The target is a Knr4/Smi1-like domain-containing protein from Pseudonocardiaceae: MGIGNGQVGALASVLRSQFGTETVVGLLESEIRDVERDQETPLPAEYVDFLTYMGRRAGKFFVGTDIFYPGILGAKRDAFELFDEFRVERLINDSSLVFAIHQGYQIYWMADTLKIDPPVFMYEEGGGRVVKKWDSFSRFLWEEYTRIMN

The starting design is a 92-residue minibinder: SEATKELIKLLKEFMDALKKKDWEKFKEVVDELIDLLKKHGGEEIGAVISFFVDMVKDIMKKDGADSDSIELKEEDMEFLYKVAKALVKFLQ

The predicted pose of the binder on its target:
């Protein structure tokens, strides 16, 4: 049982141990390129690691969230429409990376995609002007893991 | 492996120190984790140690600037405890 590199790789190893190796499935390189093309922005290295280790499936982690391939394709367009539906100012722009949408009411994005492990932001329908922030993508993944899978 | 057994032991001591808010023991365990990383940094287990040490250091910096005692915010203590617990289960 090997451990992956970095914080995202370590999480993938934990998930494989918890739910079985076959339940944690990453993307092919061509599928990662599909994601980059769809998002029209560079992909942070830690997000590429997420896609590589668990971008198709992560055991029971994030079940019910549009975060996996191919469902994540088109998420940026969906996010723009959701902000309009929520009747709030669009909090993302063309250079944002929208990496998850939870059941049409929580939008997750990274704005600083040239960073290796950029901050994560989330807006939830009905939240007014409140935006939740995690200091980094890898920290976001681990915090959500401990919150949901604990 | 001997390194894995030592890491499990240190992670359990880390969890106990957090539960008791024994900051002197917490500091000692972190130092021991850093020493373990120095011994095994080139090995596969070294990646696990490095990951955890880096996470702990980042949180310590965020929560405590310059203090004779290291006190973490309750939210961060709970997070680190749960991460350590998950790693122990993974390593066993």
């Amino acid at each position: 049982m090997g451990i992956g590199n970095g914080q995202v790789g370590a999480l993938a190893s934990v998930l494989r141990s918890q739910f079985g190796t076959e339940t944690v499935v990453g993307l092919l390189e061509s599928e990662i390129r599909d994601v980059e093309r769809d998002q029209e922005t560079p992909l942070p290295a830690e997000y590429v690691d997420f896609l590589t280790y668990m971008g198709r499936r992560a055991g029971k982690f994030f079940v019910g969230t549009d975060i996996f391939y191919p469902g994540i394709l088109g998420a940026k367009r969906d996010a723009f429409e959701l902000f309009d539906e929520f009747r709030v100012e669009r909090l993302i722009n063309d250079s944002s990376l929208v990496f998850a949408i939870h059941q049409g009411y929580q939008i997750y994005w990274m704005a600083d995609t040239l960073k290796i492990d950029p901050p994560v932001f989330m807006y939830e329908e009905g939240g007014g002007r409140v935006v939740k922030k995690w200091d980094s993508f890898s920290r976001f993944l681990w915090e959500e893991y401990t919150r949901i899978m604990n | 492996s001997e390194a894995t057994k030592e890491l499990i032991k240190l992670l359990k001591e880390f969890m106990d120190a957090l539960k008791k808010k024994d900051w002197e023991k917490f500091k000692e365990v972190v130092d021991e984790l850093i020493d373990l990383l120095k011994k095994h940094g080139g090995e596969e287990i070294g990646a696990v140690i490095s990951f955890f040490v880096d996470m702990v250091k980042d949180i310590m910096k965020k929560d405590g600037a310059d203090s004779d005692s290291i006190e973490l915010k309750e939210e961060d203590m709970e997070f680190l405890y749960k991460v350590a617990k998950a790693l122990v289960k993974f390593l066993q």

The binder meets the target through helices 3 and 4. Binder F51, M55, F79 and V83 surround target W142, and binder D76 forms a salt bridge with target R139. Binder E44, A47, V48 and F90 lie against the target's N-terminal region.

All structures here, and all gains, losses and ties, are computational estimates rather than measurements. Each round makes replacements in the parent sequence, the best binder so far.

Round 1 makes F90Y in helix 4, where phenylalanine rests on target I3, S13, V14 and S17. Predicted binding resembles that of the parent sequence, which is retained. Tyrosine keeps all these contacts except I3, suggesting that either ring serves here.

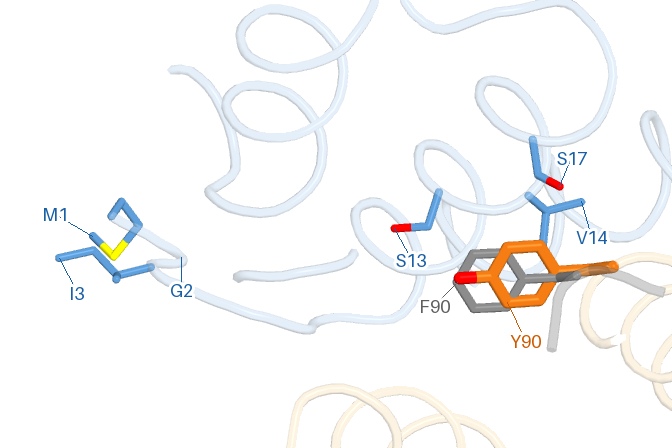
F90Y near target I3, S13, V14 and S17, with the old side chain gray, the new one orange and target residues blue. In every panel, a dashed line is a polar contact in that particular model; the discussion ignores those that don't recur across predictions.

Round 2, D76R/F90Q, changes the same ring and the partner of target R139. The complex is predicted to bind far less tightly, and the pair is dropped. No reliable pose emerges. Charge repulsion and loss of aromatic packing are both plausible causes.

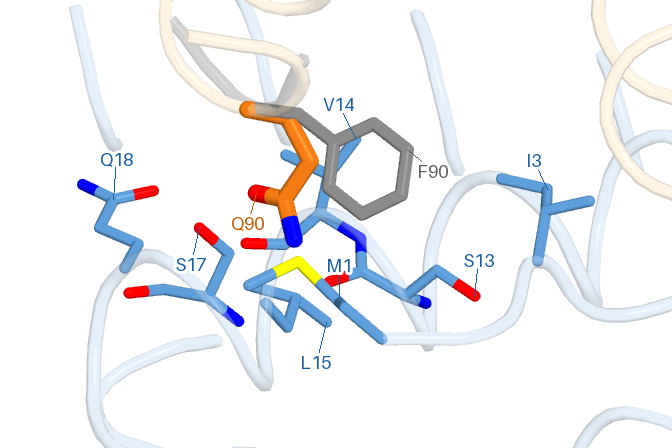
F90Q laid onto the earlier pose, near target I3, S13, V14 and S17.

Round 3 applies E44H/F79L/A86G. Binder E44 touches target G2 and I3, F79 lies against target R139, W142 and E143, and A86 grazes target Y145. Contact with the target should weaken greatly, so the parent sequence stays. The variant cannot be placed with confidence, and no single replacement can be blamed.

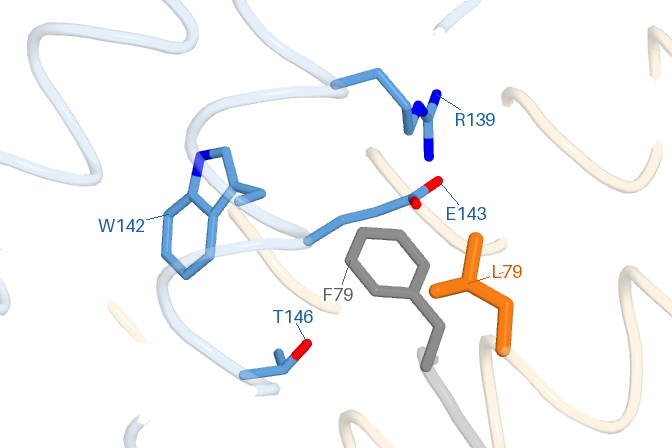
F79L beside target R139, W142 and E143.

Round 4, F51W, enlarges a helix 3 ring that contacts target Q7, A10 and W142. Predicted binding trails that of the parent sequence, which stands. The pose is uncertain, but tryptophan may be too bulky for this space.

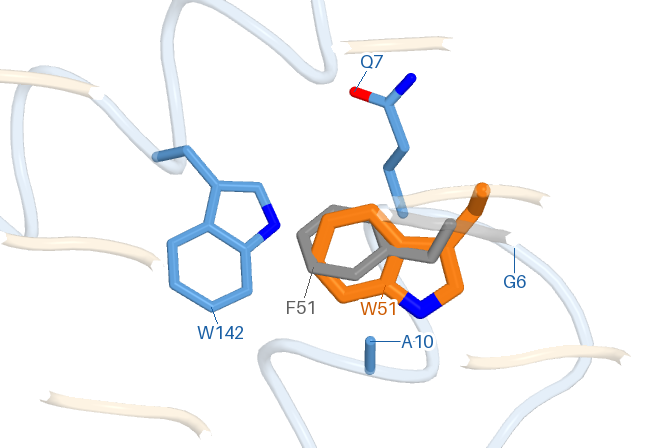
F51W among target G6, Q7, A10 and W142.

Round 5, F79Y, adds a hydroxyl to the ring lying on target R139, W142 and E143. The modelled complex binds more tightly, and F79Y is carried forward. The ring keeps its partners, while binder E75 gains a backbone hydrogen bond with target R139 and binder V83 reaches target T146. Some contacts with target G2 and I3 disappear. Tyrosine may suit a patch that mixes aromatic and charged groups.

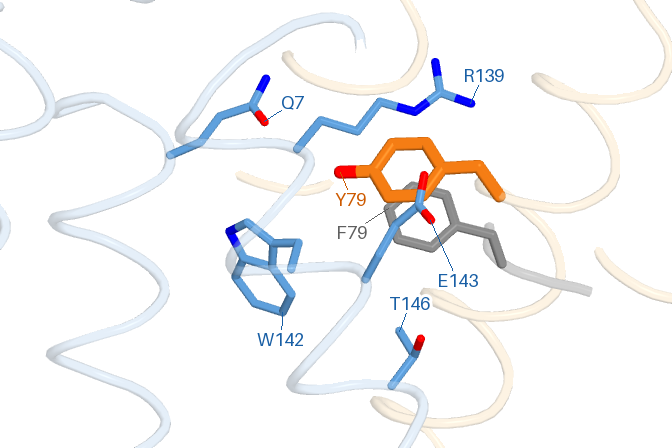
F79Y beside target R139, W142, E143 and T146.

Round 6 applies S50L/A86F. Binder S50 touches target I3, and A86 now sits against target Y145, T146 and M149. Contact should weaken sharply, and neither replacement is kept. Crowding is a reasonable guess, though there is no dependable pose to check.

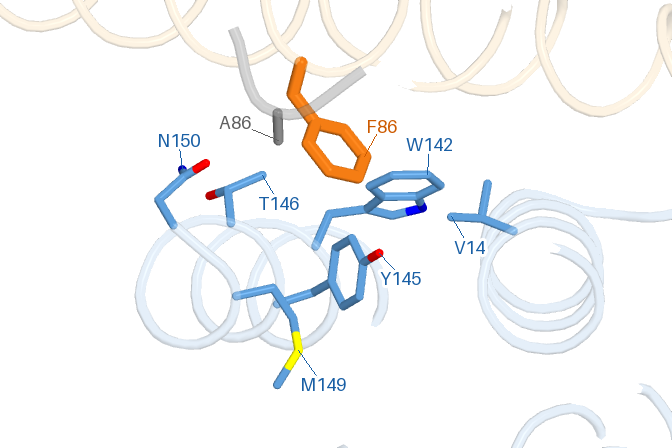
A86F near target Y145, T146 and M149.

Round 7 combines F51G/A86T/F90Y. The old residues contact, respectively, target Q7, A10 and W142; Y145, T146 and M149; and V14 and S17. Predicted binding far surpasses that of the parent sequence, and all three are carried forward.

Binder T86 meets target Y145, T146 and N150, while G51 and Y90 only skim the surface. Binder E44 gains contact with target I3, a hydrogen bond to S13 and a salt bridge with R16, although some helix 4 packing is lost. Removing the ring at 51 may let the helices settle differently, but the credit cannot be divided.

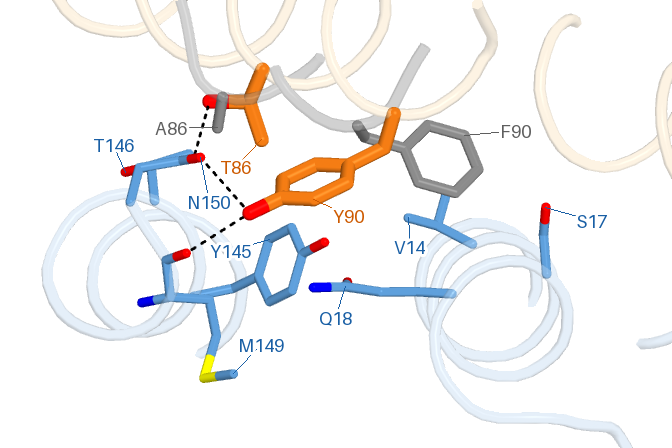
A86T/F90Y near target S17, Q18, Y145, T146 and N150.

Round 8, Y79Q/K82Y, replaces the ring on target R139, W142 and E143 and a lysine that brushes target T146. The complex is expected to bind far less tightly, and the parent sequence remains. No trustworthy pose results. Perhaps a ring one helical turn away cannot substitute for the one at 79.

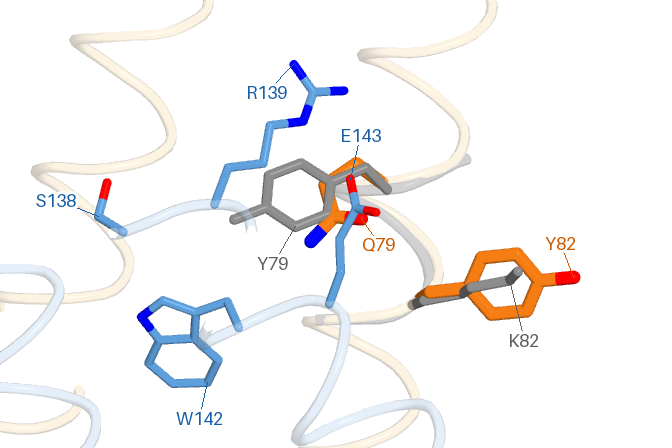
Y79Q/K82Y near target R139, W142 and E143.

Round 9 applies A47L/Y79E, changing that same tyrosine and an alanine in light contact with target I3, G4, A10 and S13. Contact should weaken greatly, so both are discarded. Binder L47 makes only glancing contacts, and E79 retains target E143 but loses R139 and W142. Trading aromatic packing for an acid beside another acid probably contributes.

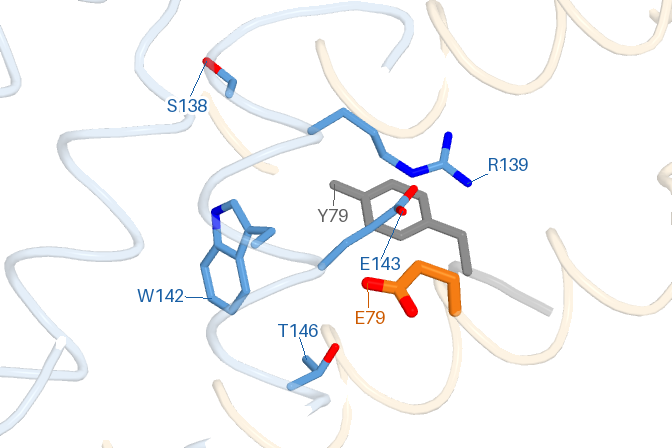
Y79E beside target R139, W142 and E143.

Round 10, A47Q/V48A/Y79G, changes those two positions along with a valine resting on target V14. Predicted binding falls far behind the parent sequence, which is kept. The pose is unresolved, but shortening residues 48 and 79 likely removes useful packing surface.

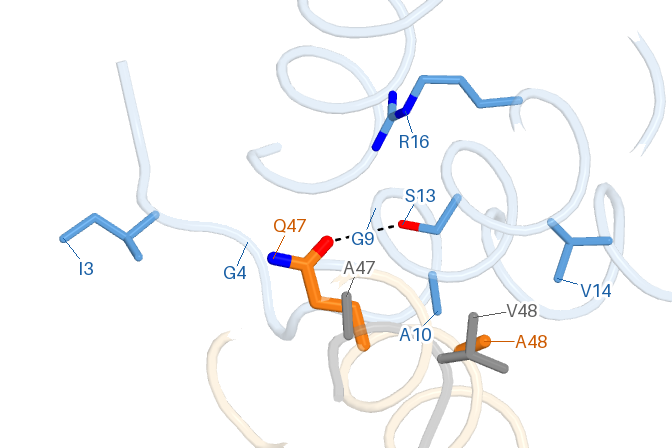
A47Q/V48A near target I3, A10, S13 and V14.

Round 11 makes D54N/T86I. Binder D54, in helix 3, grazes target G6 and Q7, while T86 contacts target Y145, T146 and N150. The modelled complex binds more tightly, and the variant becomes the parent sequence.

Binder N54 hydrogen-bonds to the backbone of target N5. I86 keeps threonine's partners and adds target V14 and W142, plausibly filling a hydrophobic gap between target helices. Binder Y90 gains a backbone hydrogen bond with target S17, while E44 loses its round 7 contacts. Either replacement, or both, could account for the gain.

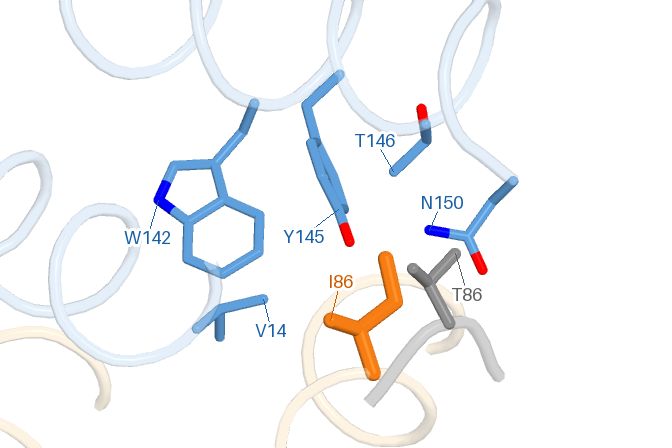
T86I among target V14, W142, Y145, T146 and N150.

Round 12 applies Y79L/Y90W. Binder Y79 covers target R139, W142 and E143, while Y90 touches target V14 and has hydrogen bonds with S17 and Q18. Contact should weaken markedly, so both tyrosines stay. Leucine keeps the same neighbors, but tryptophan loses target V14 and the hydrogen bonds. The pose shifts, and binder N54 loses its bond to target N5. These losses may explain the large drop, though leucine could also pack less well than a ring.

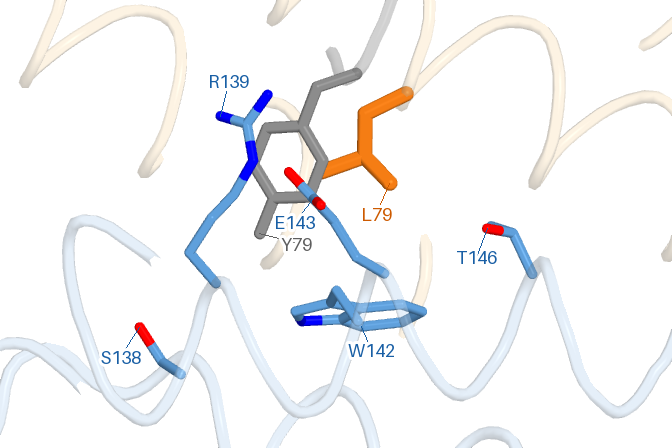
Y79L beside target R139, W142 and E143.

Round 13, A47K/D68E, changes an alanine that now just reaches target G6 and a loop residue with no lasting target contact. Predicted binding resembles that of the parent sequence, which stays. Neither new side chain gains a partner, which probably explains the tie.

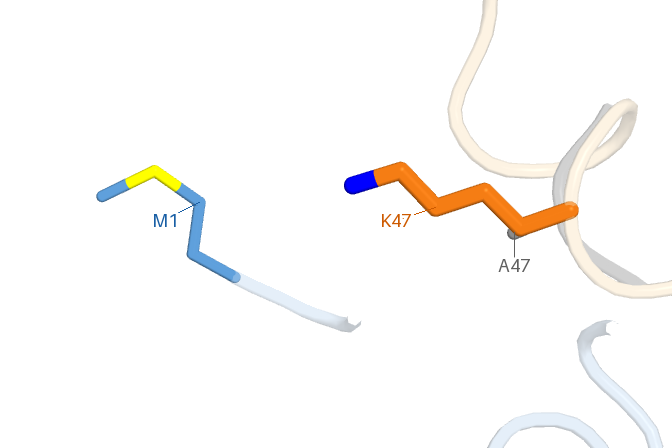
A47K with target M1.

Round 14, S67E, alters another loop residue without a steady target partner. The complex is predicted to bind about as tightly, and the replacement is not adopted. Glutamate likewise finds no stable contact.

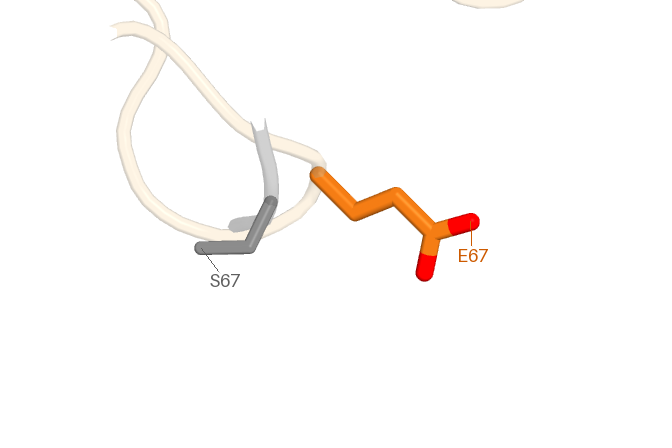
S67E, with no target residue close enough to draw.

Round 15 applies G51H/E75T. Binder G51 skims target N5, G6 and Q7, and E75 brushes target R139. Contact should weaken greatly overall, and the pair is rejected. Histidine nevertheless packs against target G6, Q7 and A10 and hydrogen-bonds to the G6 backbone. Binder T75 still grazes target R139, while binder K62 loses its packing on target D135. These contacts do not readily explain so large a drop.

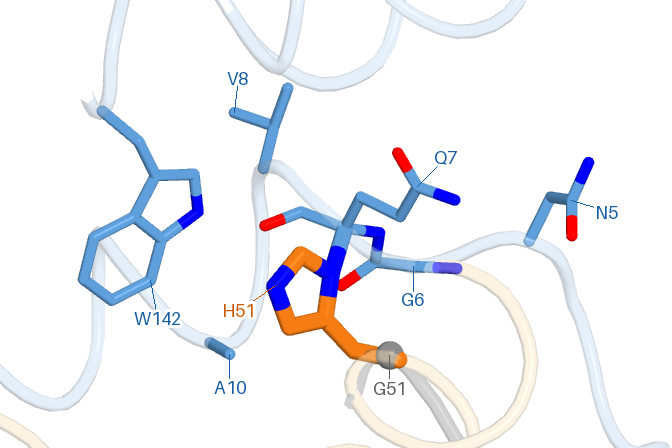
G51H near target G6, Q7, A10 and W142.

Round 16, A47K/E75D, changes residues that lightly touch target G6 and R139, respectively. Predicted binding is similar to that of the parent sequence, which is retained. Both contacts remain marginal, suggesting that these side chains contribute little.

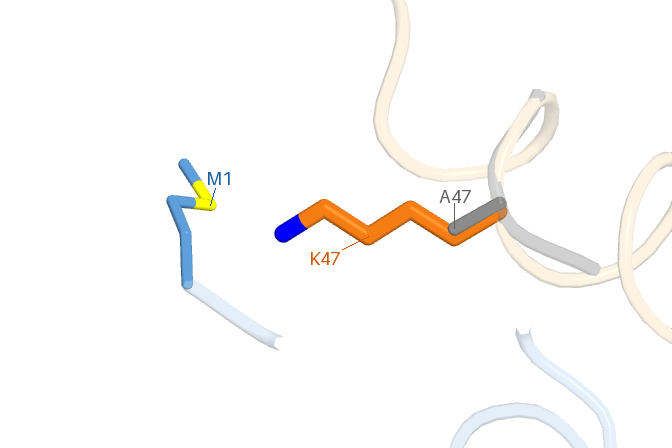
A47K with target M1.

The best design overall comes from round 11 and carries F51G/D54N/F79Y/A86I/F90Y: SEATKELIKLLKEFMDALKKKDWEKFKEVVDELIDLLKKHGGEEIGAVISGFVNMVKDIMKKDGADSDSIELKEEDMEYLYKVAKILVKYLQ

It is predicted to bind far better than the starting design, and its interface is modelled with confidence.

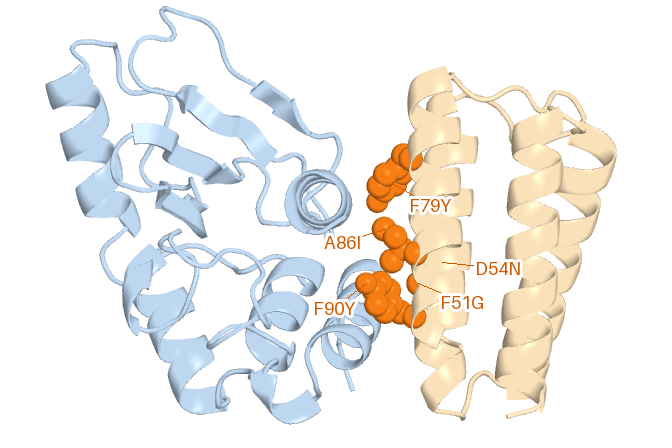
The final complex, with the target pale blue, the binder pale orange and side chains that differ from the start as orange spheres.

The predictions favor a hydrophobic cluster around target W142, built from binder M55, Y79, V83, I86 and L87. Position 79 favors an aromatic ring, and tyrosine there is the only replacement shown to help on its own. Every variant lacking that ring fares far worse, although each carries other changes. The favored combinations place a medium, branched side chain at 86, glycine at 51, and tyrosine at 90 against target V14, S17 and Q18.

Around this core, the favored model pairs binder N54 with the backbone of target N5, D58 with target Q7, K62 with target D135, and D76 with target R139. Binder positions 47, 67 and 68 tolerate some changes without benefit. The predictions argue against tryptophan at 51 and, on the weaker evidence of combined replacements, against histidine at 51, arginine at 76, glycine or phenylalanine at 86, and glutamine or tryptophan at 90.